# Changing a nanobody's interface with a DUF222 domain-containing protein

The starting design is a 118-residue nanobody that sits against a largely helical surface of its target, a DUF222 domain-containing protein. None of these binders has been made or tested, and all structures and binding effects are computed predictions.

Target sequence: MNFPLADLRGVVDLLGDTLGPAVGGEAQRVMSHRELVDALAVVERLGRITDAARLALAGEVGRRADSEFGDDAITAQFGCWSAQELVERTTLVSSSTARARLRDAKAITGRVTLTGQTRPAPLEHVRAALAAGRLSADALTTIVDALRPLQGRCSVDELEAAEFELVGAAVGDAEAPACGIHELKVMATTWALFLDPDGAPR

Starting design: QVQLQESGGGLVQAGGSLRLSCAASGSRRRILESGWYRQAPGKEREFVAAILFNGRTSYADSVKGRFTISRDNAKNTVYLQMNSLKPEDTAVYYCAVVIPPNPDPGYWGQGTQVTVSS

Here is the predicted structure of the unmutated complex.
């Protein structure tokens, strides 16, 4: 499957011609209560899909900026010192936003070896939930911030178990609603305490 | 609502063995750790043994080498094998579980009596 850049350009044009004027004219003021609540959910879903794409593309920039590529690195080809600079120049976000985006993207970016073999992302459950449009930006940051420091401090299986449970809580299912961000943060802290016990009492 | 059912307590002579069971049900989230605690008359409750979700175990010094905690994931049941029992092991034994977000044991069984006669 090719990346759908032409379709994406078309969606941007459509939203620019429809959603932009609606917001600018405060069209939300005439929505019913039900319509307003539904629109919150639909717009949130759109945001989550675009967040996943932002991270996937930043991750690919980061991968192509690796020193293993030398003069063929994307950074060298575009006259940038770093992946962060390339992201900043292209998107015009702040340095802190670009840095955070690249940091989070690294956790969900698969790797391709020089022989063409693919390696899974470090946080594959997070990557899958993002790609499905089911993970909020706040939940993503919460999970990544909790689990990145544990890499190398617990086994891969322990880290994967924590990731699976945290993503499950953040996404919810038909029988249990998604938990809020405060609760997710406390859950993540609890997992970290047990997986990296540096003298904390039980 | 999480429910814990202990069984396997009883009266046993010193040097004997007992196996305690704790069956858990009703948990929607993963049990991060399961443990056994005990309380003798007139004393504070004390930690005995725990098993983490991935099988790693810990034991109080007073029971190391004599007690073994294990878990049957299919039955969601935790066991405490108690060998070489001593009169000082006499206590009510409680199982308890840790379920995030709470980092402490938040769900407790009603307890099962273990009595070791001299």
């Amino acid at each position: 499957m090719n990346f759908p850049l032409a379709d994406l350009r078309g969606v941007v044009d459509l939203l620019g011609d429809t959603l932009g004027p609606a917001v600018g004219g405060e069209a939300q003021r005439v929505m019913s209560h039900r319509e307003l609540v539904d629109a919150l959910a639909v717009v949130e879903r759109l945001g989550r899909i675009t967040d996943a794409a932002r991270l996937a593309l930043a991750g690919e920039v980061g991968r192509r900026a690796d020193s293993e590529f030398g003069d063929d690195a994307i950074t060298a080809q575009f006259g940038c010192w770093s992946a962060q600079e390339l992201v900043e120049r292209t998107t015009l976000v702040s340095s802190s936003t670009a840095r955070a985006r690249l940091r989070d993207a690294k956790a969900i970016t698969g790797r391709v070896t020089l022989t063409g073999q693919t390696r899974p992302a470090p946080l594959e459950h997070v990557r899958a939930a993002l790609a499905a449009g089911r993970l909020s930006a706040d939940a993503l940051t919460t999970i990544v911030d909790a689990l990145r420091p544990l890499q190398g401090r617990c086994s891969v299986d322990e880290l994967e178990a924590a990731e699976f449970e945290l993503v499950g809580a953040a996404v919810g299912d038909a029988e249990a609603p998604a938990c809020g961000i405060h609760e997710l943060k406390v859950m993540a802290t609890t997992w970290a305490l047990f997986l990296d016990p540096d003298g904390a009492p039980r | 609502q999480v429910q814990l059912q202990e069984s396997g307590g009883g009266l046993v002579q010193a040097g004997g063995s007992l196996r305690l069971s704790c069956a858990a049900s009703g948990s929607r989230r993963r049990i991060l750790e399961s443990g056994w605690y005990r309380q003798a008359p007139g004393k504070e409750r004390e930690f005995v043994a725990a098993i983490l979700f991935n099988g790693r175990t810990s034991y109080a010094d007073s029971v190391k080498g004599r007690f073994t905690i294990s878990r049957d994931n299919a039955k969601n049941t935790v066991y405490l094998q108690m060998n070489s029992l001593k009169p000082e092991d006499t206590a009510v034994y409680y199982c308890a579980v840790v379920i995030p977000p709470n980092p402490d044991p938040g769900y407790w069984g009603q307890g099962t009596q273990v009595t070791v006669s001299s």

Numbering runs sequentially along each chain, without an antibody scheme. Every residue numbered above 118 is the target's.

The binder's L32 in CDR1, L52 and F53 in CDR2, and V98, P100 and P101 in CDR3 cover a hydrophobic patch formed by target V186, M187, W191, F194 and L195. The backbone of P101 hydrogen-bonds to target T190. Around this patch, binder R29 and E33 form salt bridges with target E183 and R202, respectively, and binder N54 hydrogen-bonds to target E158.

Each variant is built on the best design so far, the incumbent, and compared with it.

## R56->K and N102->S

Q: What comes of exchanging one basic residue for another in CDR2 and shortening a polar one in CDR3?

A: A predicted gain. Binder R56 only grazes target E158 and F194, whereas K56 forms a salt bridge with E158. S102, like the asparagine before it, hardly meets target T190. Elsewhere, binder R30 gains a backbone hydrogen bond to target E165. The better-placed positive charge is a plausible cause, though neither change is tried alone. Both carry forward.

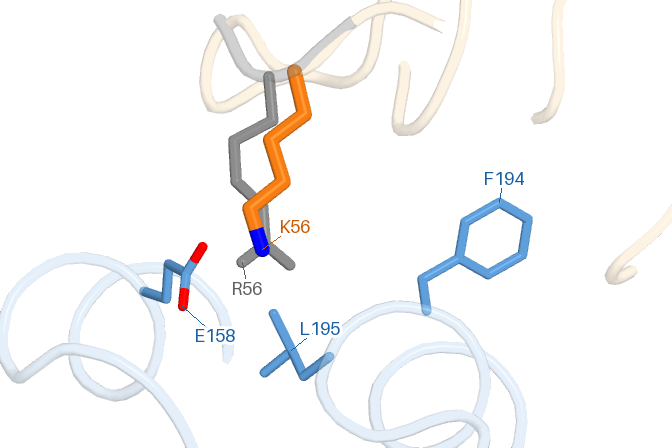
R56->K beside target E158, F194 and L195, with the old side chain gray, the new one orange and target residues blue. Here and below, any dashes link polar atoms that lie close in one sampled model; the text counts only contacts that most of the models share.

## R28->Y and R29->Q

Q: How does the binder fare when neighboring CDR1 arginines become neutral?

A: It is expected to be a much weaker binder. In the incumbent, R28 hydrogen-bonds to the backbone of target E175, while R29 pairs with E183 and lies against M187. Tyrosine and glutamine can donate hydrogen bonds but lack the charge that probably suits this acidic edge. The variant cannot be placed reliably on the target, so its contacts are unknown. The incumbent stays.

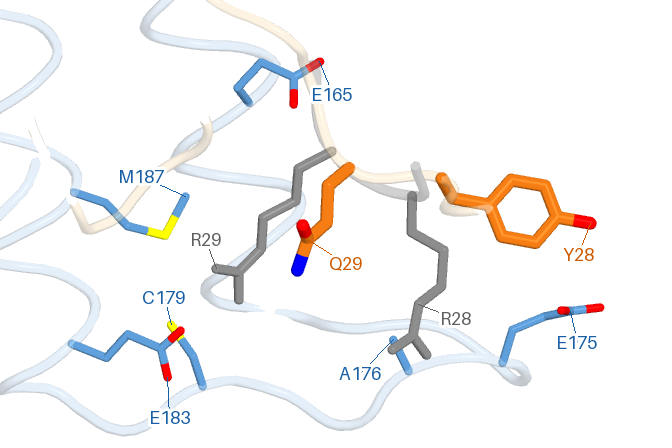
R28->Y and R29->Q overlaid on the incumbent's pose, near target E175, A176, E183 and M187.

## L52->T and S102->L

Q: What happens when CDR2 gives up a leucine and CDR3 acquires one?

A: The pair is predicted to stabilize the complex. Binder T52 rests against target F194, as L52 does in the incumbent. L102 brushes target V186 as well as T190, but remains peripheral. Such similar contacts do not explain the gain. This variant becomes the incumbent.

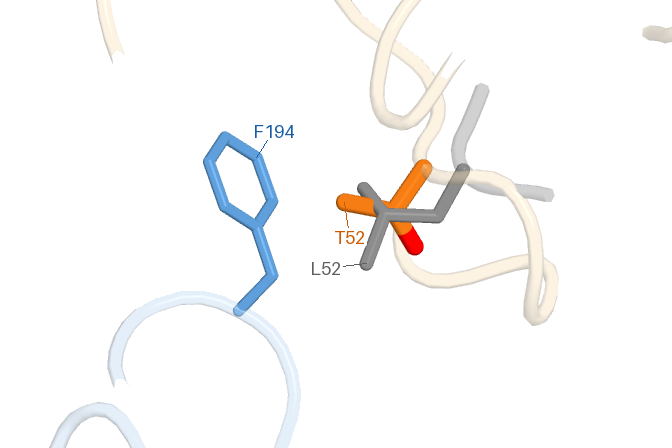
L52->T beside target F194.

## R29->M, V98->Q and P101->F

Q: What is the effect of methionine in CDR1 with glutamine and phenylalanine in CDR3?

A: A large predicted loss, with no dependable binding geometry. The changes remove the charge that binder R29 offers target E183, put a polar amide where V98 meets F194, and replace the proline nestled against E183, V186 and M187. Any of these could be responsible, and none is kept.

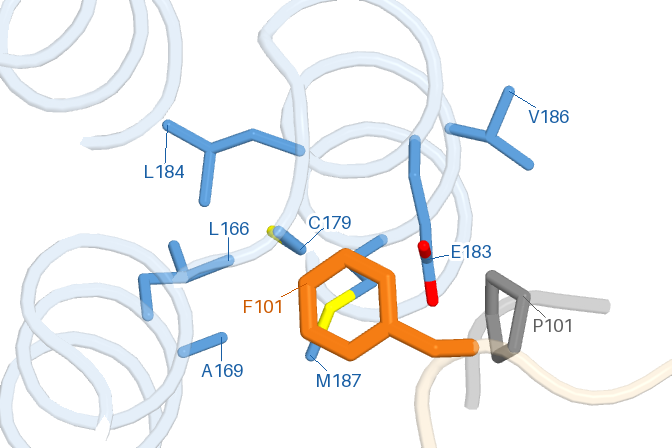
P101->F superimposed on the incumbent's pose, among target residues including E183, V186 and M187.

## L32->I, P101->F and P103->A

Q: All of these changes keep their positions nonpolar, so how does the complex respond?

A: They are predicted to destabilize it severely, and the incumbent stands. Binder L32 normally lies against target W191 and F194, while P101 and P103 both meet T190. No trustworthy pose emerges for the variant. Losing the prolines may loosen CDR3, and isoleucine's branch near the backbone may fit the aromatic patch less well.

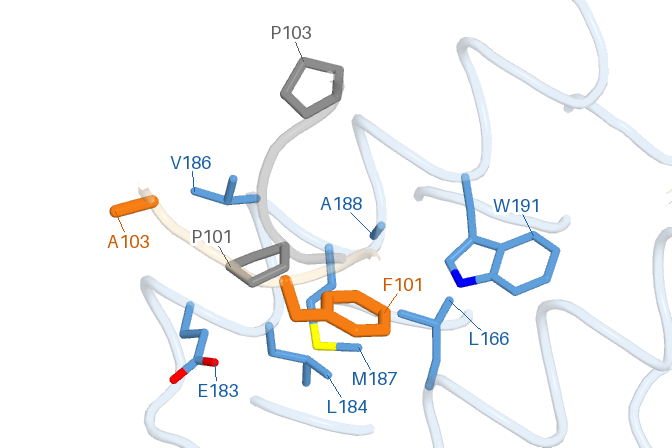
P101->F and P103->A on the incumbent's pose, with target residues including V186, M187 and W191.

## R28->F, T52->S and P101->L

Q: What follows from an aromatic ring at 28, a smaller alcohol at 52 and leucine at 101?

A: The variant is expected to be a far weaker binder and is set aside. In this incumbent, R28 forms salt bridges with target D173 and E175, which phenylalanine cannot make. Serine offers target F194 less surface than threonine, and leucine lacks the ring that may position the backbone of P101 toward T190. With the new pose uncertain, these explanations remain inferences.

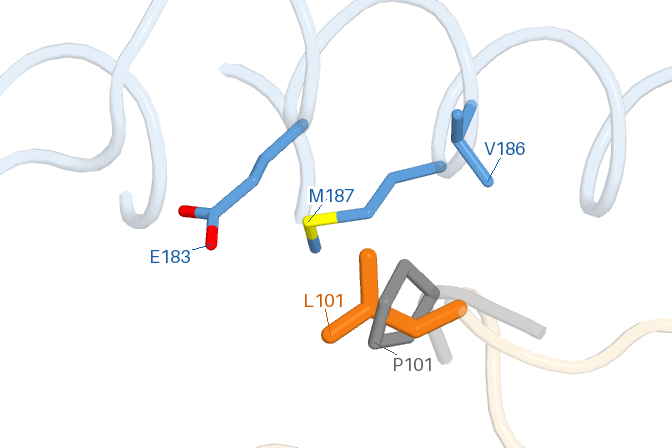
P101->L near target E183, V186 and M187.

## F53->Y, N54->P and L102->S

Q: How do tyrosine and proline in CDR2 perform alongside a return to serine at 102?

A: Together they give a predicted gain. Binder Y53 keeps the phenylalanine's contacts with target E158, W191 and L195 and also reaches A161. P54 gives up the asparagine's hydrogen bond to E158 but stays against that residue and adds F194 and L195. S102 only skims T190.

Elsewhere, binder R29 now meets target E165, L32 meets T190, and E33 recovers the salt bridge with R202 seen at the start. Broader coverage of the hydrophobic patch, perhaps with a stiffer CDR2, may outweigh the lost hydrogen bond, though no single change can be credited. All three enter the new incumbent.

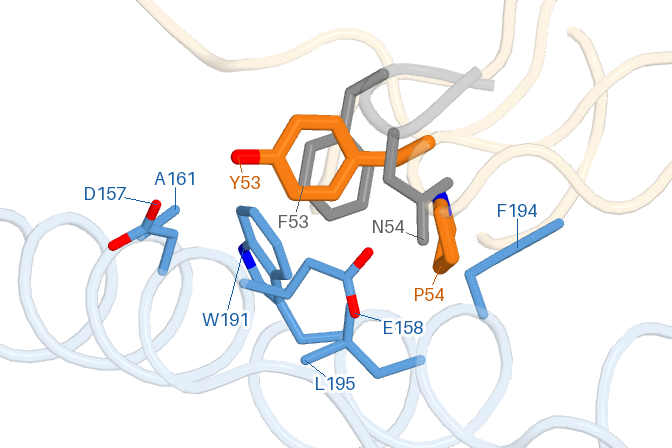
F53->Y and N54->P with target D157, E158, A161, W191, F194 and L195.

## R28->E and A50->N

Q: What does reversing the charge at 28 do when paired with an amide at 50?

A: It brings a large predicted loss and leaves the binder without a reliable pose. Binder R28 pairs with target D173, so a glutamate would probably be repelled by that acidic loop. A50 scarcely reaches target R202, and the effect of enlarging it cannot be separated out. Neither change is retained.

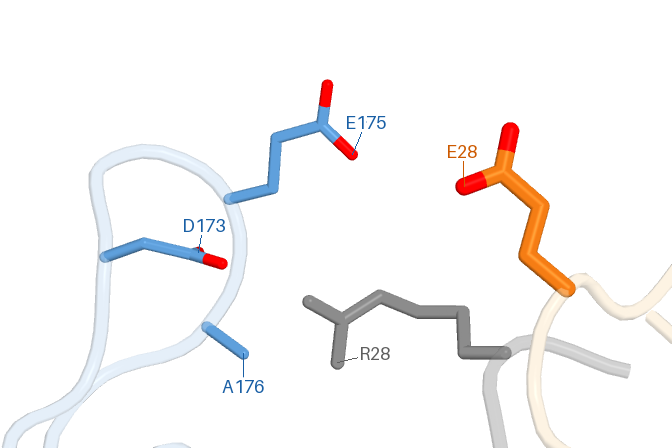
R28->E overlaid on the incumbent's pose, near target D173, E175 and A176.

## E33->W, P54->N and P103->F

Q: What if 33 and 103 become aromatic while 54 reverts to asparagine?

A: A much weaker binder is expected, and the incumbent remains. Tryptophan cannot reproduce the salt bridge from binder E33 to target R202. The variant also replaces P54, which meets E158, F194 and L195, and P103, which meets T190. Its own contacts are unresolved. Since earlier incumbents accommodate N54, the bulky aromatics are the likelier culprits.

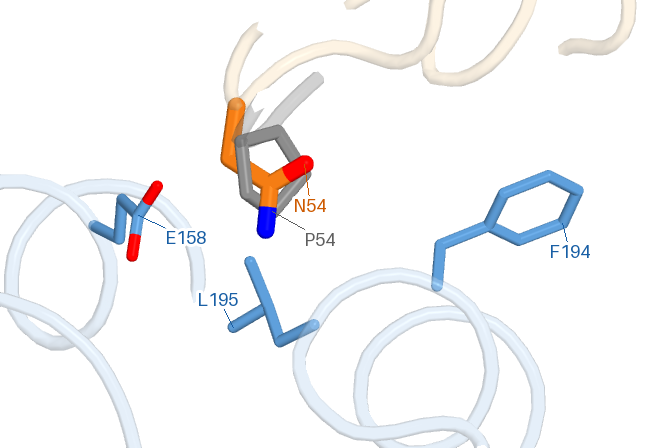
P54->N beside target E158, F194 and L195.

## R29->Y and P54->N

Q: How does the same reversion fare with tyrosine at 29?

A: This combination is predicted to destabilize the complex greatly and is dropped. Binder R29 lies along target E165 and M187 and pairs with E183. Tyrosine could supply bulk but no positive charge, while N54 may surrender the proline's hydrophobic contacts. There is no credible pose against which to check either idea.

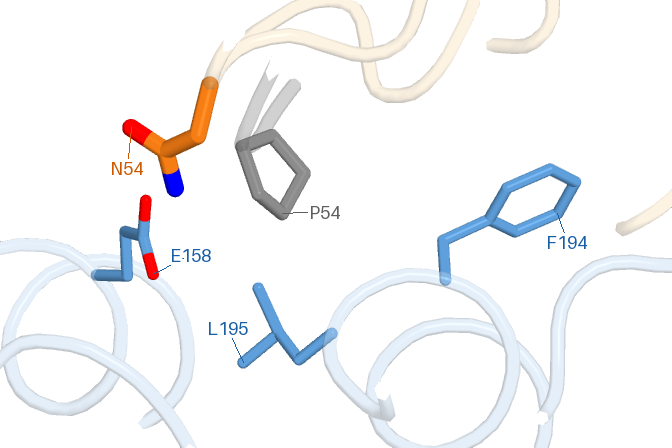
P54->N placed on the incumbent's pose, with target E158, F194 and L195.

## S58->Y and P101->E

Q: What results from a larger side chain at 58 and an acid at 101?

A: The predicted loss is large, and the variant's placement is uncertain. Binder S58 sits against target R202, where tyrosine may be crowded. Glutamate at 101 would bring a negative charge beside target E183 and the nonpolar V186 and M187, as well as removing proline's backbone constraint. The incumbent is unchanged.

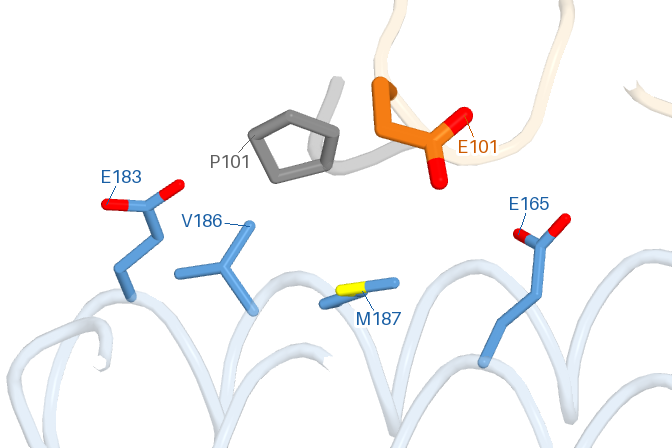
P101->E superimposed on the incumbent's pose, near target E165, E183, V186 and M187.

## R29->K and P100->K

Q: How does this acid-rich site receive lysines at 29 and 100?

A: The variant is expected to bind far more weakly and is discarded. It has no well-defined pose. Lysine keeps the charge at binder position 29, though it may not match arginine's reach to target E183. P100 rests on target M187 and W191, where burying a charge would probably be costly. Extra positive charge alone does not appear to be enough.

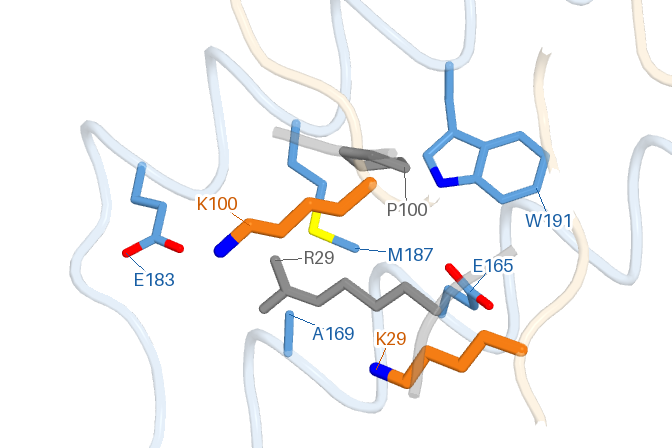
R29->K and P100->K on the incumbent's pose, with target E165, A169, E183, M187 and W191.

## L32->F and P103->T

Q: What happens with phenylalanine facing the target's aromatic residues and threonine at 103?

A: The changes are predicted to destabilize the complex sharply, so neither carries forward. Binder L32 fits against target T190, W191 and F194, a space that may be too tight for a ring. Replacing P103 may disturb its contact with T190 or the shape of CDR3. The new contacts cannot be assigned with confidence.

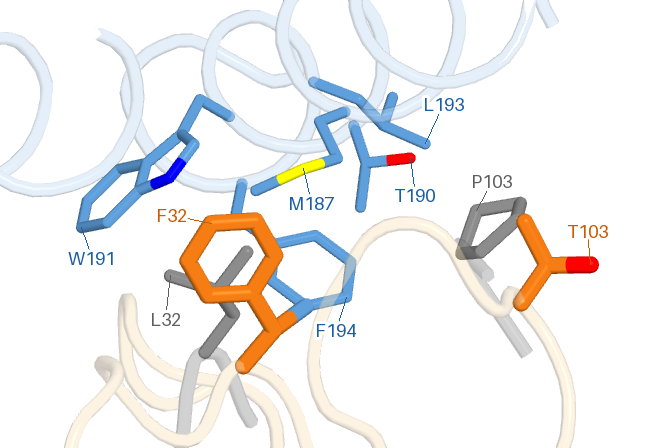
L32->F and P103->T near target M187, T190, W191, L193 and F194.

## P54->W and P100->Y

Q: What is the result of exchanging these prolines for large aromatics?

A: A large predicted loss, which leaves the incumbent in place. Binder P54 lies against target E158, F194 and L195, and P100 against M187 and W191. Aromatics could suit such neighbors chemically, but the variant finds no convincing pose. Compact size and a constrained backbone may matter more here than added hydrophobic surface.

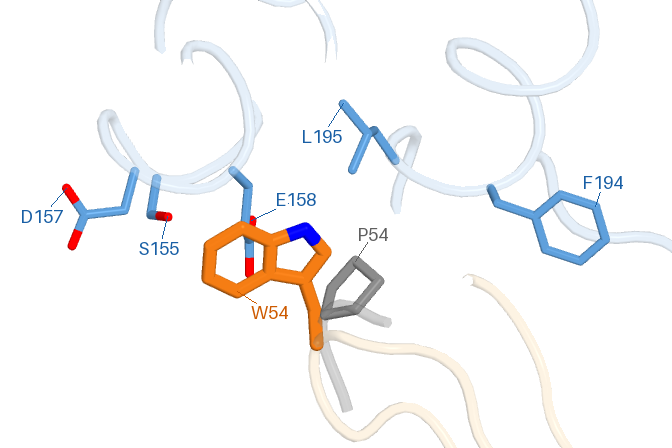
P54->W overlaid on the incumbent's pose, near target residues including E158, F194 and L195.

## P54->V and P101->I

Q: How do branched aliphatic residues compare with proline at 54 and 101?

A: The result is expected to be a much weaker binder, again without a reliable pose, and the incumbent holds. Valine and isoleucine are nonpolar, like target F194 and L195 beside P54 and V186 and M187 beside P101. Neither closes a ring onto the backbone, however, which suggests that loop shape matters at one or both positions.

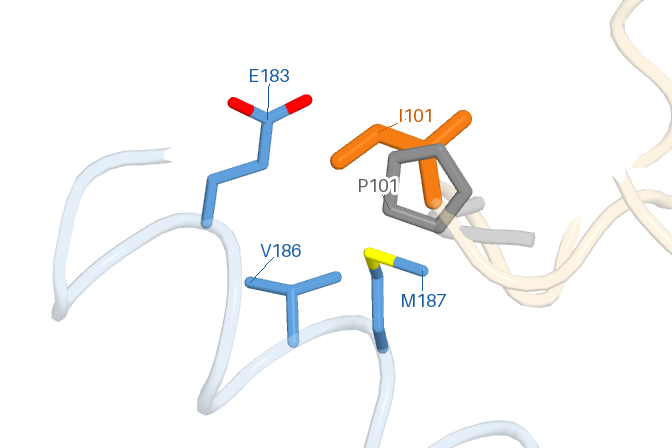
P101->I beside target E183, V186 and M187.

## The design with L52->T, F53->Y, N54->P, R56->K and N102->S

The best design overall carries these five changes and is expected to be a much stronger binder than the start. Its interface is predicted with confidence.

Final design: QVQLQESGGGLVQAGGSLRLSCAASGSRRRILESGWYRQAPGKEREFVAAITYPGKTSYADSVKGRFTISRDNAKNTVYLQMNSLKPEDTAVYYCAVVIPPSPDPGYWGQGTQVTVSS

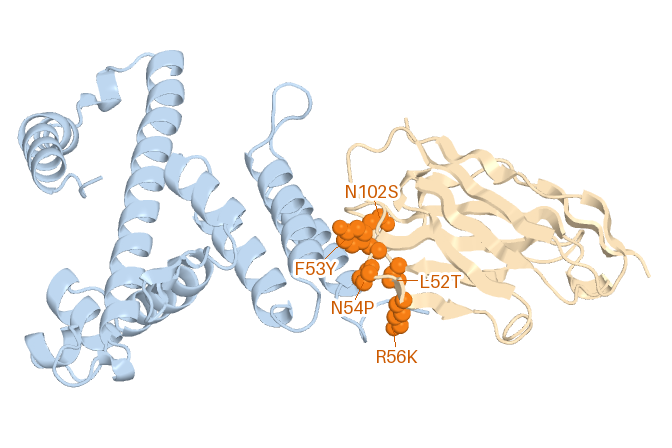
The whole final complex, with the target pale blue, the binder pale orange and side chains that differ from the start as orange spheres.

## What this target wants from a binder

The predictions favor close-fitting, mostly nonpolar coverage of the target helix bearing M187, W191, F194 and L195. Binder L32, Y53, P54, V98, P100 and P101 provide it, with T52 also against F194. P103 and the backbone of P101 engage target T190.

Around that core, they favor complementary charges: binder R28 near target D173, R29 near E183, and E33 near R202. Binder R30 meets E165 and W191. K56 first pairs with E158 but hydrogen-bonds to the backbone of target P197 in the final design. Peripheral position 102 accepts serine or leucine.

The predictions disfavor variants that replace R28, R29 or the CDR3 prolines, or put aromatics at 32, 33 or 54. Every variant replacing P101 shows a large predicted loss, whether the newcomer is aromatic, aliphatic or acidic. Because the changes always come in groups, each of these single-position preferences is an inference.